# Design review: a minibinder against a PTS EIIA type-2 domain

The target was a PTS EIIA type-2 domain-containing protein from Chromatiales.

Target sequence: MNIAELFPLQHILIDEVYQSRKRVLEVLAGLLADDQLGGQSATHIYEILIERERLGCTAIGHGIAIPHGRDSETLRPRGALIRLTEGIDFGASDNEPVNLIIGFIVPEECPEAHLMVLGSLAEHLSSPDDRDAIMQAQSPERVRNLLIEWLHDPPAADAE

Starting binder sequence: DDRIERFIEYIIRVLKYFINRIVRKAERAAKHGDDDDEDVRRFREMSREYLKLLLKLFISELEEFAERERRREAQ

Backbone model:
């Protein structure tokens, strides 16, 4: 998995204002459907994100959600990040509004990449210092550099 | 079941990777603690939160995978 291409600069939106979870997921789906190597409809991606969300809210506390899913038609992992100036109701179990959304879609045939992204995000987003760094970042470039640092390759890639 | 078994193997491998990272951080915190219990206490609190989140996420992913496999078999 190419971490540098997982979160292209164009997929990182900071200081955004949206009023609802539905709208944020629609914007996120549009970013993830961005076709540089092959196309998925934004509607298709939105449905994947909603289906996963229905099985269990992806808000992880501290104002953060990680909407994600697997897609049989996606050829490579794609990610996007939306940081909001004001939090929205995401249905989080801690009842905190969500103002940081980190979304991704992976190929169904690459389940280990899926789990590595989730684990790396959980590790860094459990750190108050790392949460502060991404929330205080002044540019999409700074955010992207943090994500690249956080999302490293697995130490034992499955060669067979 | 070949698909479910293979997914469980991936979950276990990735869990081992992240648990080993927690262990390495614990060793570093204990070695570089400068008589300051605050660093050890902060590490313990972060590690507990991280472990809970990691398990919650991975259990949720296993449940989602199993649900999709049940739907596929019902076809």
């Amino acid at each position: 998995m190419n971490i540098a291409e997982l979160f292209p600069l164009q997929h990182i939106l900071i200081d955004e204002v949206y009023q609802s979870r539905k709208r944020v997921l629609e914007v996120l789906a549009g970013l993830l459907a961005d076709d540089q190597l092959g196309g998925q409809s934004a509607t298709h991606i939105y449905e994947i994100l909603i289906e996963r969300e229905r099985l269990g809210c992806t808000a992880i506390g501290h104002g953060i959600a990680i909407p994600h899913g697997r897609d049989s038609e996606t050829l490579r992992p794609r990610g996007a990040l939306i940081r909001l100036t004001e939090g929205i109701d995401f249905g989080a179990s801690d009842n905190e509004p969500v103002n940081l959304i980190i979304g991704f879609i992976v190929p169904e045939e690459c389940p280990e990449a899926h789990l590595m992204v989730l684990g790396s995000l959980a590790e860094h987003l459990s750190s108050p210092d790392d949460r502060d760094a991404i929330m205080q970042a002044q540019s999409p470039e700074r955010v992207r550099n943090l994500l690249i640092e956080w999302l490293h390759d697995p130490p034992a890639a499955d060669a067979e | 079941d070949d698909r479910i078994e293979r997914f469980i193997e991936y979950i276990i491998r990735v869990l081992k990777y992240f648990i080993n990272r927690i262990v390495r951080k614990a060793e570093r915190a204990a070695k570089h603690g400068d008589d300051d219990d605050e660093d050890v206490r902060r590490f313990r609190e972060m590690s507990r939160e991280y472990l809970k989140l990691l398990l919650k996420l991975f259990i949720s992913e296993l449940e989602e995978f199993a649900e999709r496999e049940r739907r596929r078999e019902a076809q």

All structures and binding effects described here were computed, not measured.

## 1. E64L

Glu64, on the binder's second helix, lay against target Leu55 and formed a salt bridge with target Arg70. Compared with the starting design, E64L produced much looser predicted binding and was dropped. Leucine kept the Leu55 contact but could not pair with Arg70, which suggested that this arginine needed an acidic partner.

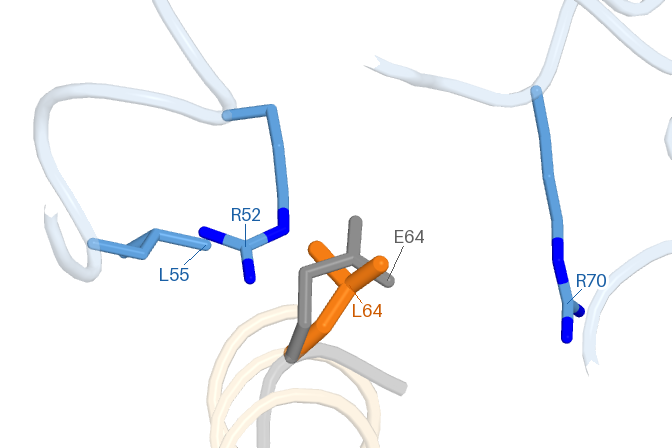
E64L beside target Arg52, Leu55 and Arg70, with the old side chain gray, the new one orange and target residues blue. These views use one predicted model apiece and draw its polar contacts as dashes; only those that persist from model to model count as bonds in the text.

## 2. E61D

Binder Glu61, also on helix 2, formed a salt bridge with target Arg52, hydrogen-bonded to His68 and His114, and touched Leu115 and Leu118. The E61D variant showed improved predicted binding and became the best design so far. Aspartate kept the polar interactions but left the two leucines, while binder Leu57 and Phe58 gained contact with target Leu118. The shorter acid may have satisfied the polar cluster while leaving the hydrophobic surface to better-suited neighbors.

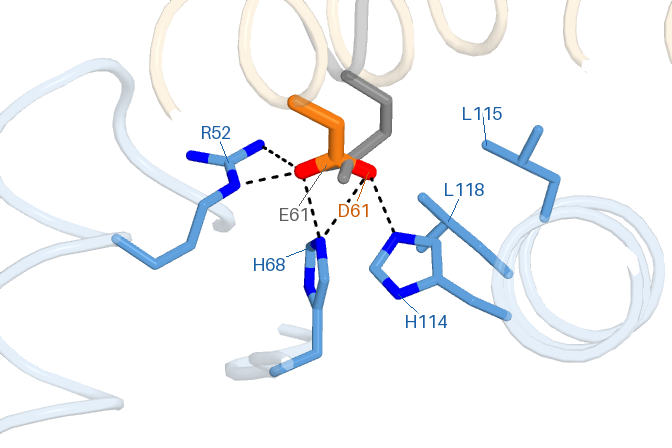
E61D with target Arg52, His68, His114, Leu115 and Leu118.

## 3. L53I/E64L

On binder helix 2, Leu53 rested on target Ile60 and Ala122, while Glu64 touched target Arg52 and Leu55 and paired with Arg70. Relative to the best design so far, L53I/E64L was predicted to disfavor complex formation, and neither swap was kept. Ile53 added target Ser126 and Leu64 added target Glu51, but the Arg70 salt bridge disappeared and the binder shifted, shedding helix 1 contacts. Either swap could have contributed.

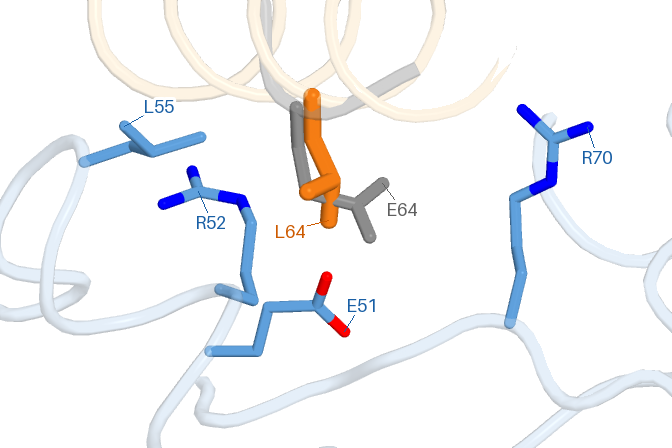
E64L with target Glu51, Arg52, Leu55 and Arg70.

## 4. L53I

This design changed only binder Leu53, the partner of target Ile60 and Ala122. Compared with the best design so far, L53I gave looser modelled binding and was set aside. Isoleucine retained both partners and reached target Ser126, so its contacts did not explain the decline. Branching close to the backbone may have suited the helix less well.

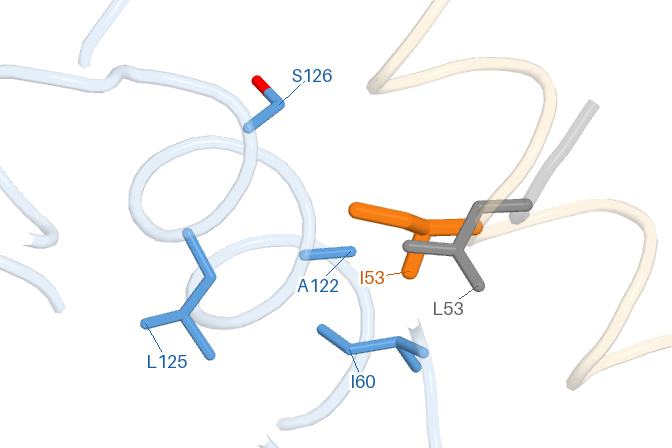
L53I with target Ile60, Ala122, Leu125 and Ser126.

## 5. Y50E/S60G

Tyr50, on binder helix 2, lay across target Ala122 and Glu123 and hydrogen-bonded to the Gly119 backbone. Binder Ser60 only grazed target Arg52, Leu55 and Gly56. The Y50E/S60G variant showed greatly reduced predicted binding and was discarded. Glu50 merely brushed target Glu123 and Ser126, Gly60 remained marginal, and the binder moved. Losing the ring and its hydrogen bond seemed the likelier cause, although this design could not separate the swaps.

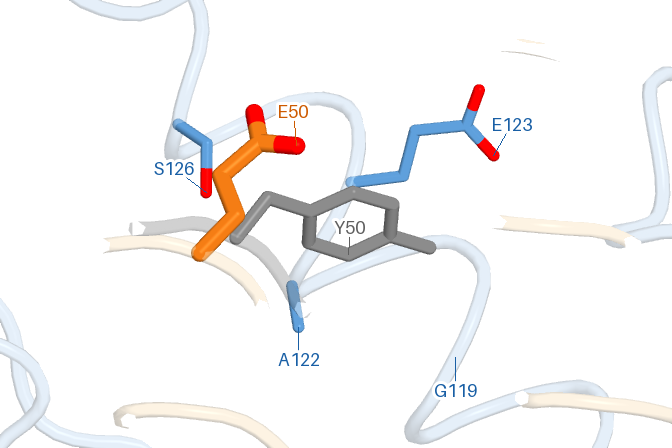
Y50E with target Gly119, Ala122, Glu123 and Ser126.

## 6. F7E/S60G

Phe7, on binder helix 1, sat against target Pro111, while binder Ser60 skimmed target Arg52, Leu55 and Gly56. Relative to the best design so far, F7E/S60G seemed to favor complex formation in the predictions, and both swaps were carried forward with E61D. Glu7 formed a salt bridge with target Arg70 as binder Glu64 lost its own, and binder Asp61 lost its hydrogen bond to target His114. Gly60 made little contact. The new charge pair was a plausible source of the gain, but neither swap was tested alone.

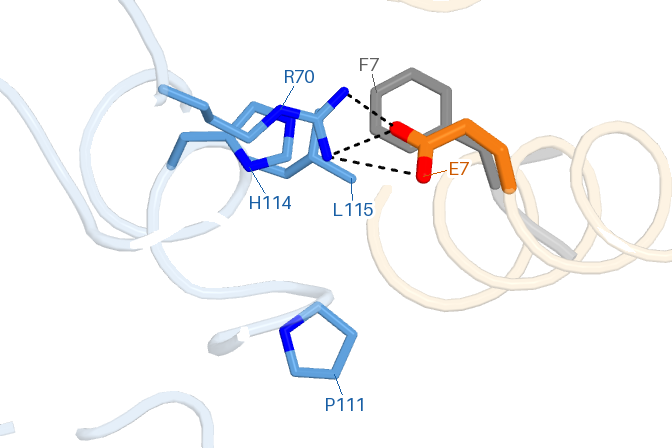
F7E with target Arg70, Pro111, His114 and Leu115.

## 7. Y50E

Binder Tyr50 still covered target Ala122 and Glu123 and bonded to the Gly119 backbone. On its own, Y50E produced far looser computed binding than the best design so far and was rejected. Glu50 touched target Glu123 and Ser126, placing two negative charges close together. The binder shifted, and its Ile11 and Val14 lost contacts. The tyrosine probably helped seat the whole binder, with repulsion perhaps adding to the cost of replacing it.

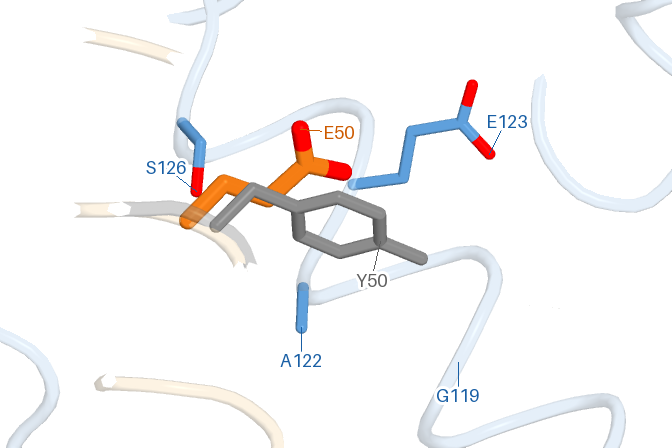
Y50E beside target Gly119, Ala122, Glu123 and Ser126.

## 8. N20R

Asn20, on binder helix 1, had no lasting contact with the target. The N20R variant showed essentially unchanged predicted binding and was not adopted. Arginine found no stable partner either, presumably because this position lay outside the interface.

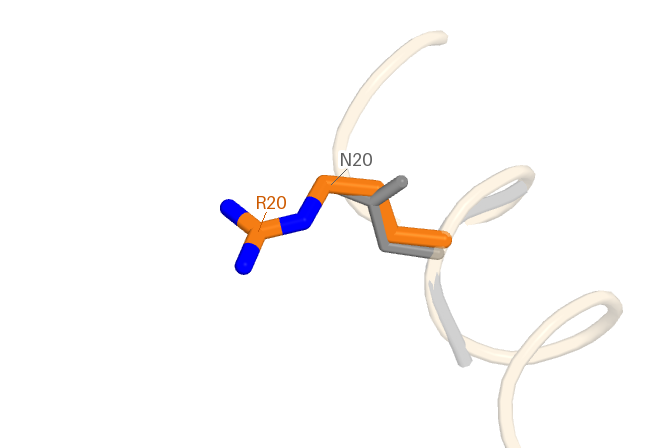
N20R, with no target residue near enough to be drawn.

## 9. Y17R/L53M

Tyr17, on binder helix 1, leaned on target Met116, and binder Leu53 spanned target Ile60 and Ala122. Relative to the best design so far, Y17R/L53M was predicted to strongly disfavor complex formation and was dropped. Arg17 kept Met116, reached target Pro155, Ala156 and Ala157, and hydrogen-bonded to the Pro155 backbone. Met53 kept Ile60 but lost Ala122. The added contacts near the target's C-terminus may have been worth less than the original hydrophobic fit, though neither swap was isolated.

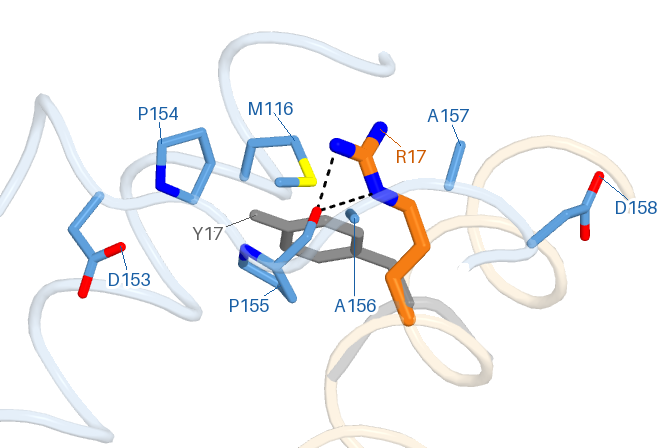
Y17R with target Met116 and the stretch from Asp153 to Asp158.

## 10. R24L/E63R

Arg24, on binder helix 1, lightly brushed target Asp158, and Glu63, on helix 2, just reached target Leu55. Compared with the best design so far, R24L/E63R produced roughly equivalent modelled binding and was not kept. Leu24 had no consistent partner and Arg63 still only grazed Leu55, suggesting that both positions were peripheral.

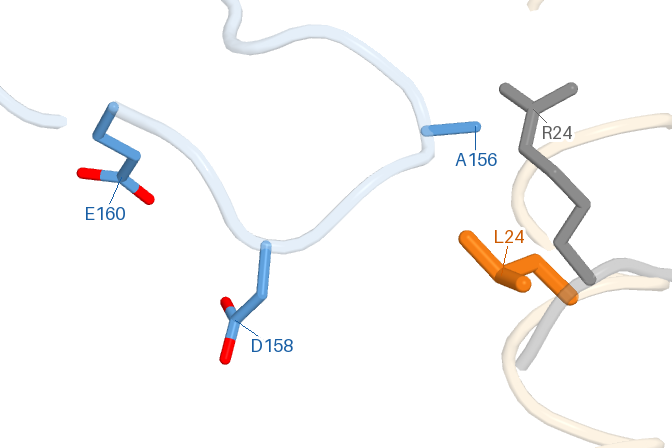
R24L with target Ala156, Asp158 and Glu160.

## 11. E63R

Here only binder Glu63, with its faint contact to target Leu55, was replaced. The E63R variant showed about the same predicted binding, so the best design so far stood. Arg63 and binder Glu67 both settled against Leu55, but extra contact at this edge apparently added little.

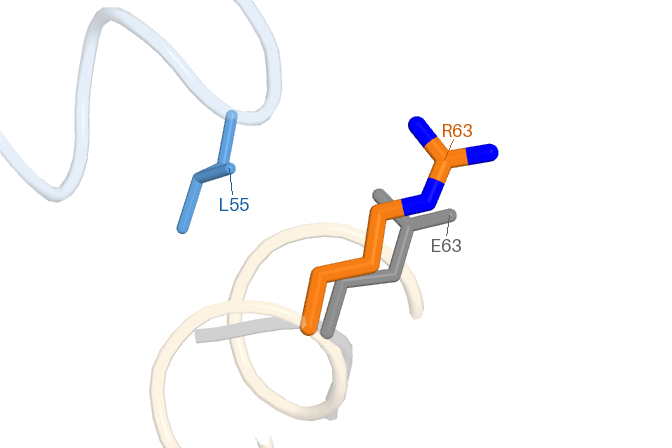
E63R with target Leu55.

## 12. K25R/Y50E

Lys25, on binder helix 1, formed a salt bridge with target Glu123, while binder Tyr50 engaged target Gly119, Ala122 and Glu123. Relative to the best design so far, K25R/Y50E seemed to sharply disfavor the modelled complex and was discarded. Arg25 touched Glu123 without a salt bridge, Glu50 lay against target Ser126, and the binder shifted again. Y50E alone had been enough for a large loss, so the effect of K25R remained unknown.

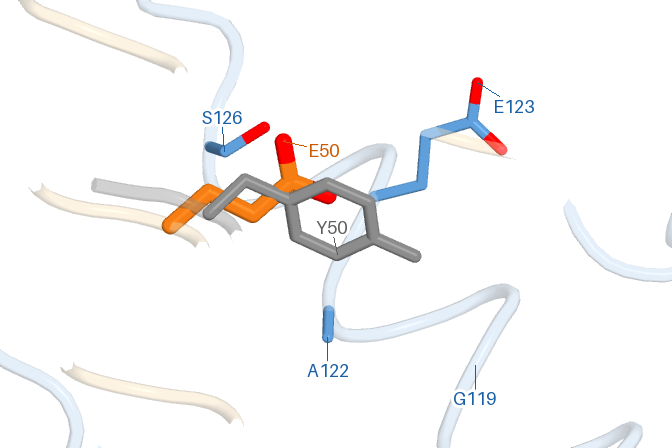
Y50E near target Gly119, Ala122, Glu123 and Ser126.

## 13. E7T

Binder Glu7 was paired with target Arg70. Compared with the best design so far, E7T produced much looser predicted binding, and glutamate was retained. The short, neutral threonine made no sustained target contact. Binder Glu64 recovered its salt bridge to Arg70 without rescuing the design, which suggested that an acid at position 7 contributed something Glu64 could not replace.

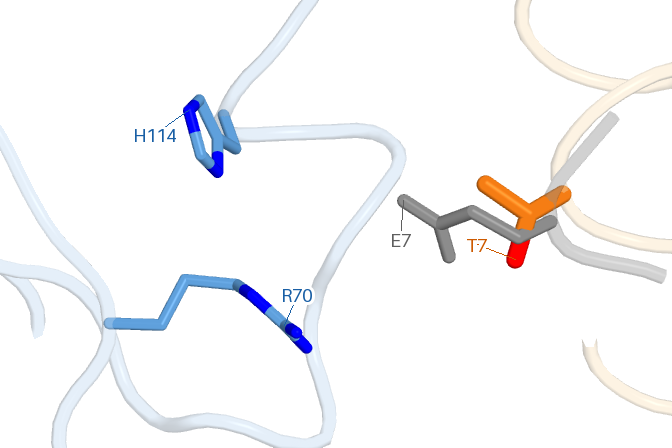
E7T with target Arg70 and His114.

## 14. Y50E/L53I

Binder Tyr50 and Leu53 shared target Ala122, with the tyrosine also meeting target Gly119 and Glu123, and the leucine target Ile60. The Y50E/L53I variant showed greatly reduced computed binding and was rejected. Glu50 still touched Ala122 and Glu123, but lacked the backbone hydrogen bond and sat close to a like charge. Ile53 added target Ser126, and the binder changed position. Each swap had been unfavorable alone, so both may have contributed.

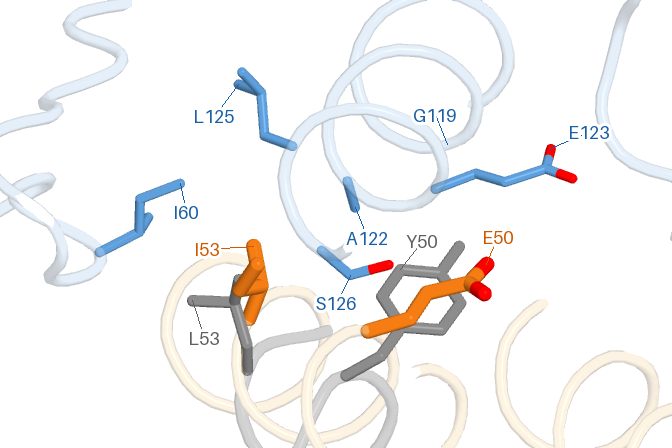
Y50E/L53I with target Ile60, Gly119, Ala122, Glu123, Leu125 and Ser126.

## 15. K56L

Lys56, on binder helix 2, made only glancing contact with target loop residues Cys57, Ala59 and Ser93. Relative to the best design so far, K56L was predicted to disfavor complex formation and was not kept. Leu56 left those loops and just reached target Arg52, while binder Asp61 traded its packing against target His114 for a hydrogen bond. These small changes offered no clear explanation.

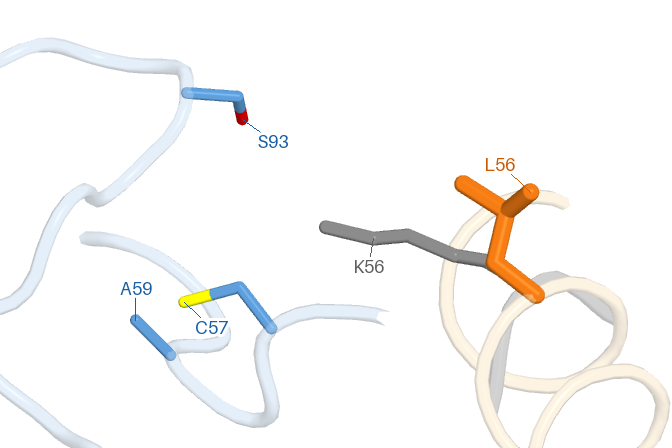
K56L with target Cys57, Ala59 and Ser93.

## 16. F18S/L53I

Phe18, on binder helix 1, covered target Met116, Gly119 and Ser120, while binder Leu53 met target Ile60 and Ala122. The F18S/L53I variant showed sharply reduced predicted binding and was dropped. Ser18 only grazed target Pro155, and Ile53 again added target Ser126. Binder Arg13 lost its salt bridge to target Glu112, and binder Val14 lost target Glu112 and Met116. Because L53I alone had cost less, removing the ring from the target helix probably deepened the loss.

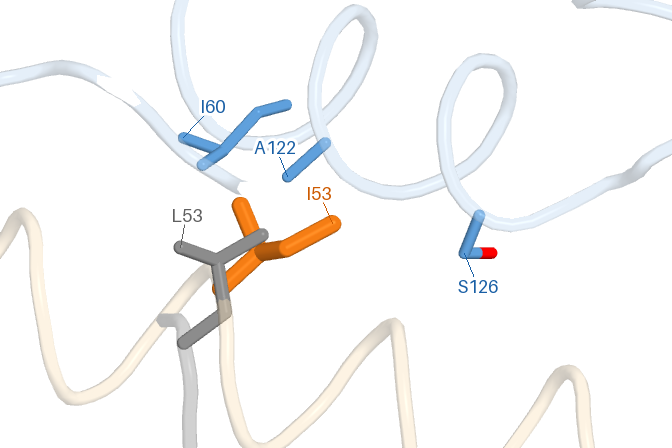
L53I with target Ile60, Ala122 and Ser126.

## The best design and what the target wants

The best design overall was design 6, which carried F7E/S60G/E61D and was predicted to bind better than the start, with a confidently modelled interface.

Final binder sequence: DDRIEREIEYIIRVLKYFINRIVRKAERAAKHGDDDDEDVRRFREMSREYLKLLLKLFIGDLEEFAERERRREAQ

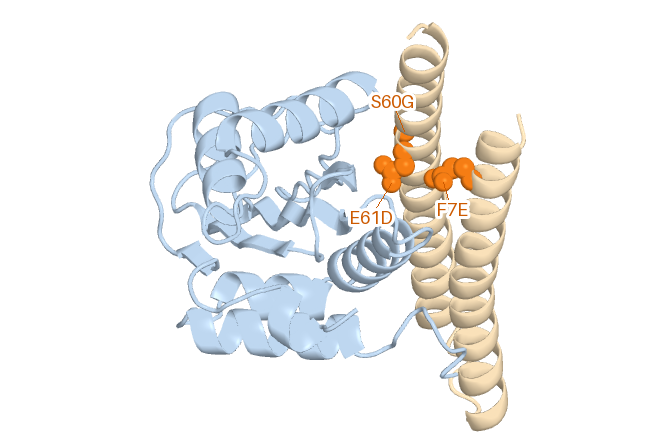
The whole final complex, with the target pale blue, the binder pale orange and the side chains that differ from the start as orange spheres.

The predictions favored aromatic and hydrophobic side chains along the target helix running from His114 to Ser126. Binder Tyr50, with its ring and its hydrogen bond to the target backbone, had the strongest support, although glutamate was the only alternative tried. Leucine was preferred to isoleucine at binder position 53. The evidence for binder Tyr17 and Phe18 came from paired swaps, while Ile11, Val14, Leu57 and Phe58 completed this face of the binder but went untested.

Around that core, the predictions favored well-placed acids: glutamate at binder position 7 for target Arg70, and the shorter aspartate at 61 for target Arg52, His68 and His114. Binder Glu64 was preferred to leucine while it was the partner of Arg70, and binder Lys56 also fared better than leucine. Glycine was tolerated at binder position 60, and the swaps at 20, 24 and 63 made little difference.

The predictions argued against putting an acid at binder position 50 beside target Glu123, removing the acid at position 7, or giving up the central aromatic rings. Added contacts alone did not signal tighter predicted binding.